Student: The target is a peptidase C14 caspase domain-containing protein.

Target sequence: MTCKALLVGVNKYKLPGSDLQGCVNDATNVRDVLLKYFGFTVKNIRVLVDTRATKKAIIDRLMWLVKGVKSGDRILFHFSGHGSQIRDRDGDELKDHLDEILCPHDMDWDGTYIVDDELKTIFSAIPAGVHLDVLLDSCHSGTGTREMMNLSEHPGPDISRAIRQRFLAPPMDILCRQLDEDDLSVNRIMKSANPANHALFSGCKDNQTSADAYIKGTYNGAFIYYFCKHIRDAQGAITRADLLKRLRASLKHEGYDQIPQLECPAAWKKKKVLE

Starting minibinder: MDQEEAYELALEKIKAVKDKKELLEFFLDTLYDNVIFVENYNPDEVTEEVFGEDDDEDNIEEKAIKLLKLASPKSLLEAIKNLEEYAEELEEEQ

In silico complex, binder last:
């Protein structure tokens, strides 16, 4: 039995004004719980943070993640960073749907982002019986979120009050691709009506945002902070369903307006993470 | 083993795998992780100094050598051990 993980945390972005603060700490936090409670070794965890977290580097390490895995193996992909949506192109023509995207460090709106089709292709190589958990602390819609301009209007540091959304707002030329179409469907990252081969934990509902937050002296994603806290409190002996319940309770108690989601085969809900 | 001995051993390993991209990238990742998570260097400063503003995945050997100077002897020996184990794993898959 082999345990492998790829952890991606992106605070620094090539696109100006897009930086986050909690994502590197998220990767650190997940790495610690994997080593302490899930039998991972250092050689089987690879981490990409900030300028190292390019699209090419992430894709290459995802290929490493799935290489040679066998039934009974346990693999994990974690991404903390910006998400967004785009009506993508296929050659000269616009697609008939929106794609949710993960935004790497070198994100641009001309194709330097990660869509579900790319992840689906990579993960299609895993055999039956592999336990894949995906942890996404990003959001793909900005509706109901704070405006970024509020931070520039209050230049003093706001360490306990500076909650930023992990959503990268598309520029107007990208948004204009949607003007002539009603009711475009959204191709969601790693989501399926009947998931058969993975568990997906996401930090919020589709119409919510995931917080880049200041918590107890450090910056973290609120979702990842409490995800890791509850694993530590249980010393890894916690089911996916019970973890989700405790996660949601903590976020509600602390005043976060986000509801983490779990999508997995029904049989996996009563199993531990990565089982 | 002292710092200079560990450095020279790690440098020998970099040179031994410089033409094996998979092993060299793995060693780079392991060295970076040791510098950040074991030696507790500031990730922003190390990443920018070693990889620049945009990592193009060129000059992997040079980047790995830069990281050697930031790692303790214990961290270097652990990274070497992990590289050797991974190399064995790759040979078994052939």
């Amino acid at each position: 039995m082999t345990c492998k993980a790829l952890l991606v945390g992106v605070n620094k972005y090539k696109l100006p004004g897009s930086d986050l603060q909690g994502c590197v700490n998220d990767a650190t936090n997940v790495r610690d719980v994997l080593l302490k409670y899930f039998g991972f070794t250092v050689k089987n965890i690879r981490v990409l943070v900030d300028t190292r977290a390019t699209k090419k580097a992430i894709i290459d390490r995802l290929m490493w993640l799935v290489k040679g895995v066998k039934s009974g193996d346990r693999i994990l992909f974690h991404f903390s960073g910006h998400g967004s949506q785009i009506r993508d192109r296929d050659g000269d023509e616009l697609k008939d749907h929106l794609d949710e995207i993960l935004c790497p460090h070198d994100m641009d709106w001309d194709g330097t982002y990660i869509v579900d089709d790319e992840l689906k292709t990579i993960f299609s190589a895993i055999p039956a019986g592999v336990h894949l958990d995906v942890l996404l602390d990003s959001c793909h819609s900005g509706t109901g979120t704070r405006e970024m301009m509020n931070l520039s209007e209050h230049p003093g540091p706001d360490i306990s009050r500076a909650i930023r959304q992990r959503f990268l707002a598309p520029p107007m030329d990208i948004l204009c691709r949607q003007l002539d179409e009603d009711d475009l469907s959204v191709n969601r990252i790693m989501k399926s009506a009947n998931p058969a081969n993975h568990a997906l934990f996401s930090g919020c509902k589709d119409n919510q945002t995931s917080a880049d937050a200041y918590i107890k002296g450090t910056y973290n994603g609120a979702f990842i902070y409490y995800f890791c806290k509850h694993i530590r409190d249980a010393q890894g002996a916690i089911t996916r369903a019970d973890l989700l319940k405790r996660l949601r309770a903590s976020l509600k108690h602390e005043g976060y307006d986000q509801i983490p989601q779990l999508e997995c085969p029904a049989a996996w809900k009563k199993k531990k993470v990565l089982e | 083993m002292d710092q200079e001995e560990a450095y020279e051993l790690a440098l020998e390993k970099i040179k031994a795998v410089k033409d094996k991209k998979e092993l060299l990238e793995f060693f780079l990742d392991t060295l970076y992780d040791n510098v950040i998570f074991v030696e507790n260097y500031n990730p922003d400063e190390v990443t920018e100094e070693v990889f620049g503003e945009d990592d193009d995945e060129d000059n992997i050997e040079e980047k790995a050598i830069k990281l050697l100077k930031l790692a303790s002897p214990k961290s270097l020996l652990e990274a070497i051990k992990n590289l050797e184990e991974y190399a064995e794993e790759l040979e078994e898959e052939q």

The structures here are models, so every effect on binding is a prediction rather than a measurement.

Is binding preserved, improved, or reduced when the binder takes F to L at position 37, E to K at 48 and N to H at 82?

Tutor: Greatly reduced, the prediction says. F37 lies against the target's T28, R31 and V47, and the smaller leucine loses R31. K48 drops a faint contact with target K12, and H82 trades target K43 for V42. Poorer packing may contribute, but no mutation is isolated.

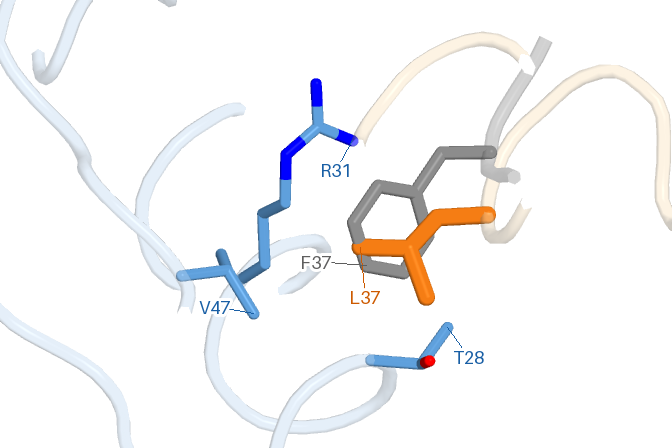
F to L at binder position 37 near target T28, R31 and V47, with old side chain gray, new orange and target residues blue. Only one of the repeated predictions is pictured each time, with dashes for its possible hydrogen bonds; the text counts only contacts that most of the models share.

Student: Suppose K to G at position 21 and E to V at 57 were introduced. What would happen to binding?

Tutor: It would probably weaken sharply. Valine cannot make the salt bridges from the binder's loop residue E57 to target K56 and R61, and nearby loop contacts vanish too. That seems to outweigh removing K21's repulsion with target K56.

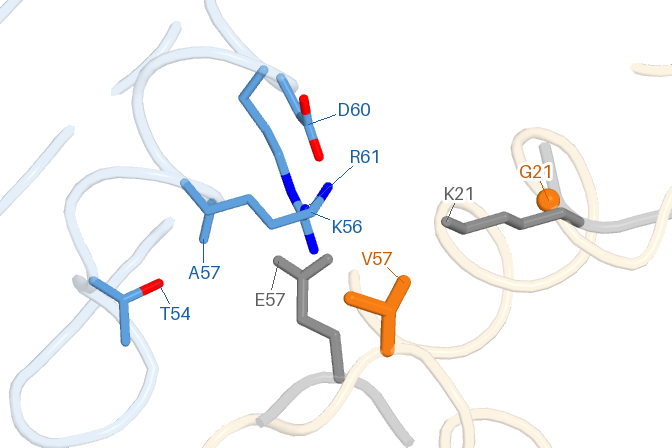
E to V at 57 and K to G at 21, with target K56, D60 and R61.

Student: Any binding penalty from F to W at position 51 with Y to I at 86?

Tutor: Yes, a predicted penalty. W51 still rests on target R52, and I86 meets target K43, but the binder shifts and its loop loses backbone hydrogen bonds to target T51 and H105. The larger ring may be disturbing the fit.

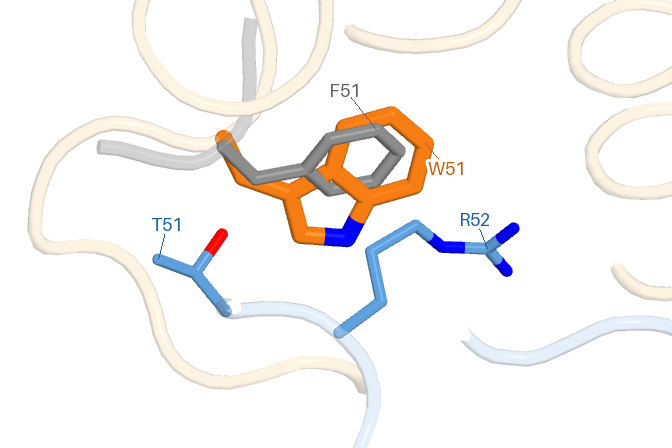
F to W at 51, beside target T51 and R52.

Student: Is binding preserved, improved, or reduced following D to W at position 33 and E to Y at 85?

Tutor: Heavily reduced, by prediction. D33 touched target V47, and E85 touched target K43. With the bulky replacements, the model cannot place the binder reliably, so no new contacts explain the result.

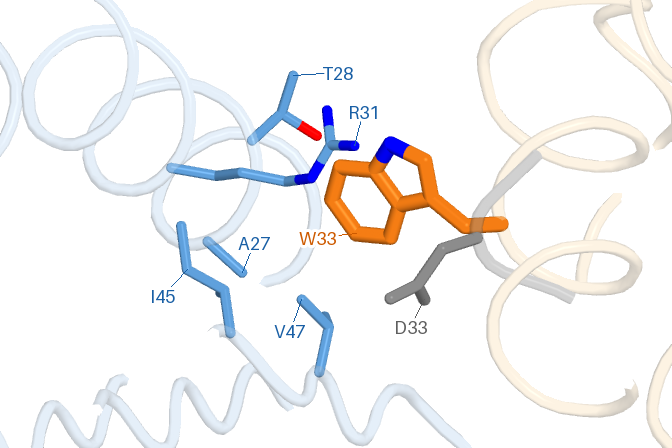
D to W at 33, with target R31, I45 and V47.

Student: Suppose we introduce D to V at position 33 and D to T at 44?

Tutor: Binding would likely improve. V33, in the binder's second helix, keeps target V47 and adds R31. In the third helix, D44 faced the like charge of target D50, whereas neutral T44 hydrogen-bonds to it and still touches target K12. Either mutation could help, and both carry forward in the best design so far.

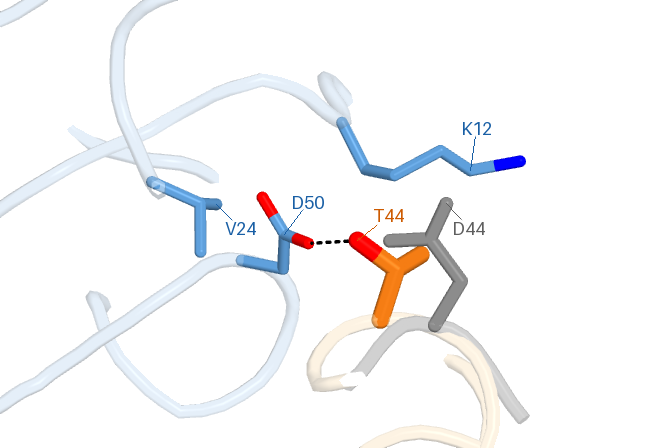
D to T at 44, near target K12 and D50.

Student: Any penalty from T to D at position 44, E to N at 48 and E to D at 57?

Tutor: Yes, a large one is predicted. D44 bridges to target K12 but again repels D50. N48 gives up E48's salt bridge to that same lysine. The shorter D57 keeps target K56 but loses R61, so charge alone may not suffice there.

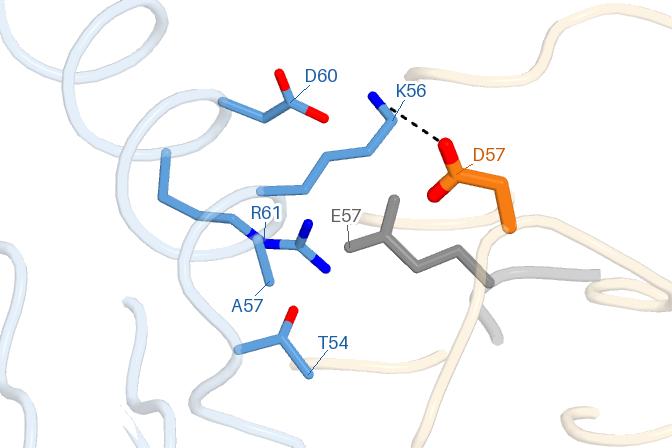
E to D at 57, with target K56, D60 and R61.

Student: Is binding preserved, improved, or reduced by L to E at position 28 and T to S at 44?

Tutor: Reduced in the model, although E28 gains a salt bridge to target R52. S44 retains the hydrogen bond to target D50 but loses the snug contact with it and K12, suggesting that threonine's methyl group is useful. The binder's D55 also loses its bridge to target R52.

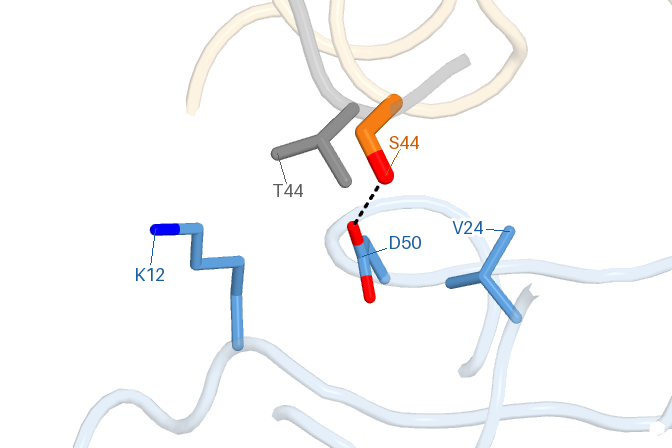
T to S at 44, near target K12 and D50.

Student: What would happen with T to E at position 47 and D to Q at 54?

Tutor: Binding would probably fall a long way. T47 nestled against target R52, while E47 only skims that loop. D54 had a salt bridge to target K14 and a hydrogen bond to H105, and neutral Q54 keeps neither.

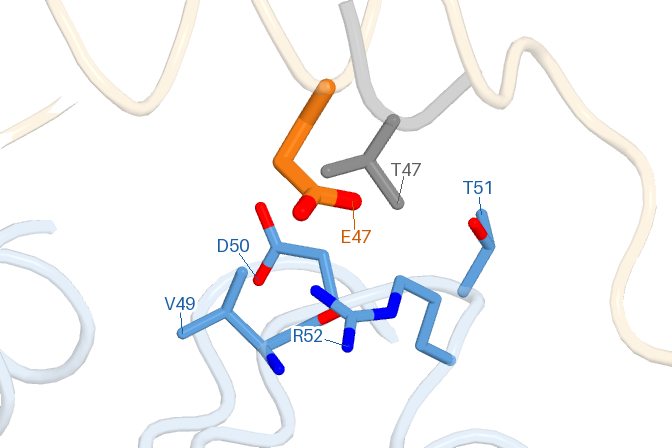
T to E at 47, alongside target V49, D50, T51 and R52.

Student: Any penalty from F to W at position 26, D to L at 55 and E to K at 85?

Tutor: Yes, a heavy one is expected. W26 adds a hydrogen bond to target K43's backbone, and position 85 only grazes that lysine either way. But L55 loses D55's salt bridge to target R52 and backbone bond to T51, plausibly loosening the binder's loop.

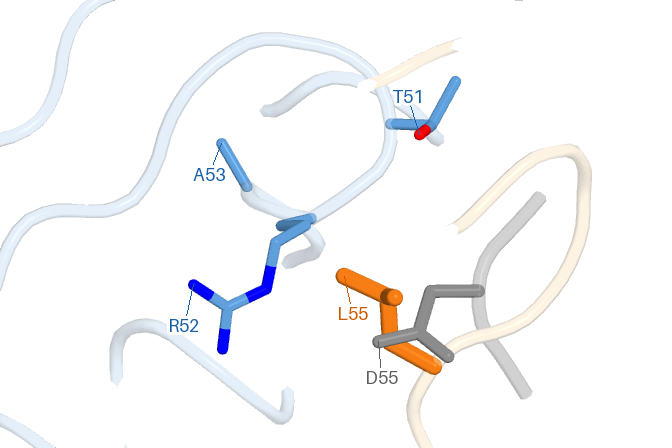
D to L at 55, beside target T51 and R52.

Student: Is binding preserved, improved, or reduced following L to A at position 28, F to L at 51 and E to M at 78?

Tutor: It is predicted to be much reduced. A28 loses a faint touch on target R52, L51 stays against that arginine, and M78 leaves target V42. The binder's T44 also lets go of target D50. These contacts don't single out a cause.

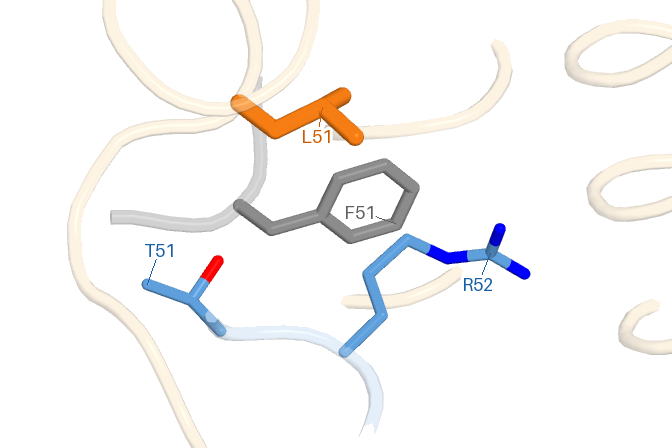
F to L at 51, beside target T51 and R52.

Student: Suppose F to E at position 37 and F to K at 51 were introduced?

Tutor: Binding would probably weaken. E37 abandons the patch of target A27, T28, R31 and V47 that the ring covered. K51 moves from target R52 to T51, and the binder shifts. Charged side chains seem poor substitutes for these rings.

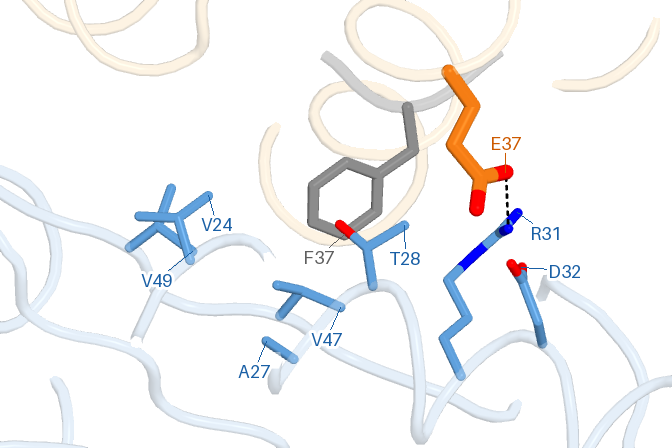
F to E at 37, with target A27, T28, R31 and V47.

Student: Any penalty from K to E at position 20, V to N at 33 and N to Y at 34?

Tutor: None; the prediction is a bonus. N33's amide hydrogen-bonds to target R31 and the backbone of I45, which valine's side chain cannot do. Y34 settles against target V42, which N34 only brushed. Position 20 makes no lasting contact either way. The credit can't be divided, and all three join the best design so far.

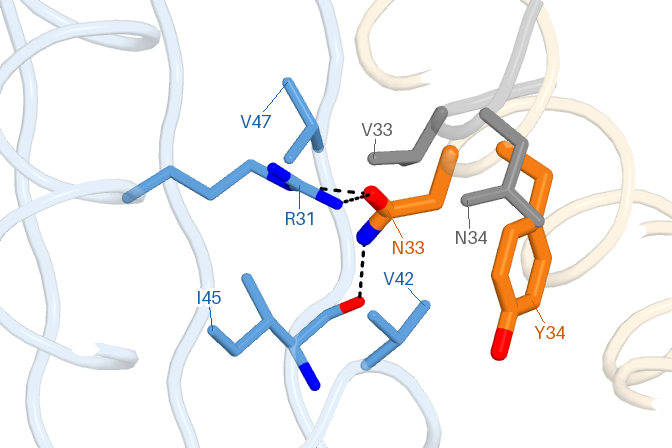
V to N at 33 and N to Y at 34, with target R31, V42 and I45.

Student: Is binding preserved, improved, or reduced by A to I at position 10, N to Q at 33 and E to D at 53?

Tutor: Reduced, according to the model. Position 10 stays off the interface, and Q33 keeps asparagine's bonds while adding one to target V42's backbone. However, D53 loses the backbone bond to target H105, and the binder's D54 and D55 lose contacts too, so the loop may be responsible.

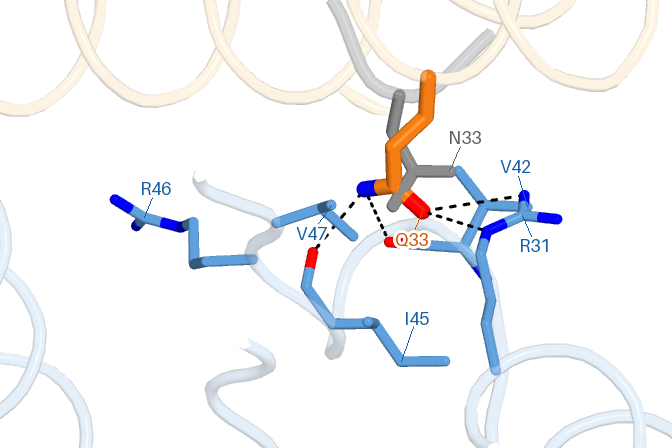
N to Q at 33, with target R31, V42 and I45.

Student: Suppose we introduce T to N at position 30 and V to E at 38?

Tutor: Binding would likely improve. T30 had no lasting partner, whereas N30 hydrogen-bonds to target V42's backbone. V38 only grazed target R31, while the longer, acidic E38 lies along it and forms a salt bridge. Both plausibly help, and both enter the best design so far.

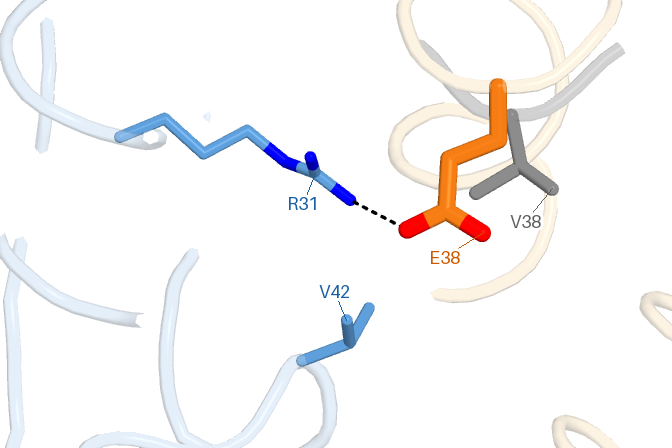
V to E at 38, near target R31 and V42.

Student: Any penalty from F to H at position 26 and E to I at 38?

Tutor: Yes, a steep one is predicted. H26 loses the contact with target K43, and I38 trades the salt bridge to target R31 for contact with V42. The binder's N30 and N33 also lose hydrogen bonds, to target V42 and R31 respectively.

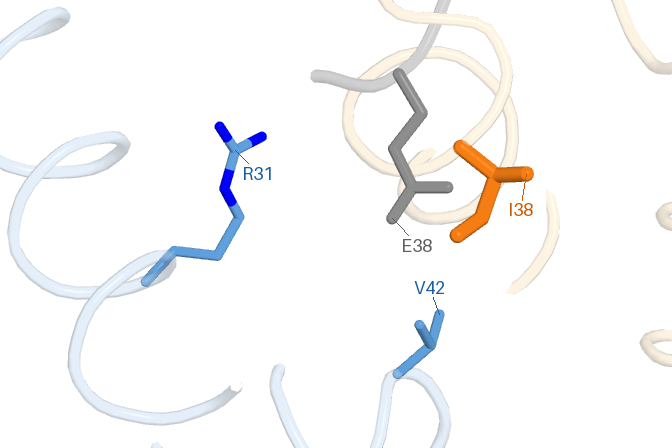
E to I at 38, near target R31 and V42.

Student: Which design is best overall?

Tutor: The one carrying E20, N30, N33, Y34, E38 and T44. It is predicted to bind far better than the start, with a confidently modeled interface.

Its sequence: MDQEEAYELALEKIKAVKDEKELLEFFLDNLYNYVIFEENYNPTEVTEEVFGEDDDEDNIEEKAIKLLKLASPKSLLEAIKNLEEYAEELEEEQ

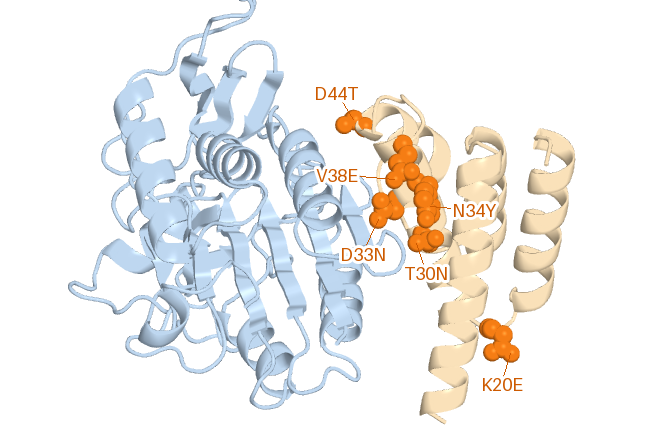
The final complex, target pale blue and binder pale orange, with side chains that differ from the start as orange spheres.

Student: So what does this target want from a binder?

Tutor: The predictions favor acids facing its basic residues: binder D29 against target R46, R52 and R61, E38 against R31, and E89 against K43. They also favor keeping the binder's acidic loop, with D54 at target K14 and H105, D55 at R52, and E57 at K56.

Amides suit binder positions 30 and 33, where target backbone is available for hydrogen bonds. Aromatic rings suit 26, 34, 37 and 51, covering target K43, V42, the patch around T28, and R52 respectively. Threonine at 44 offers target D50 a neutral partner.

Because the mutations came in groups, each preference is an inference. The models argue against an acid at 44, tryptophan at 33, smaller or charged replacements for F37 and F51, and nonpolar residues in place of the loop's acids. An extra salt bridge or hydrogen bond is no guarantee of a predicted gain when established contacts are lost.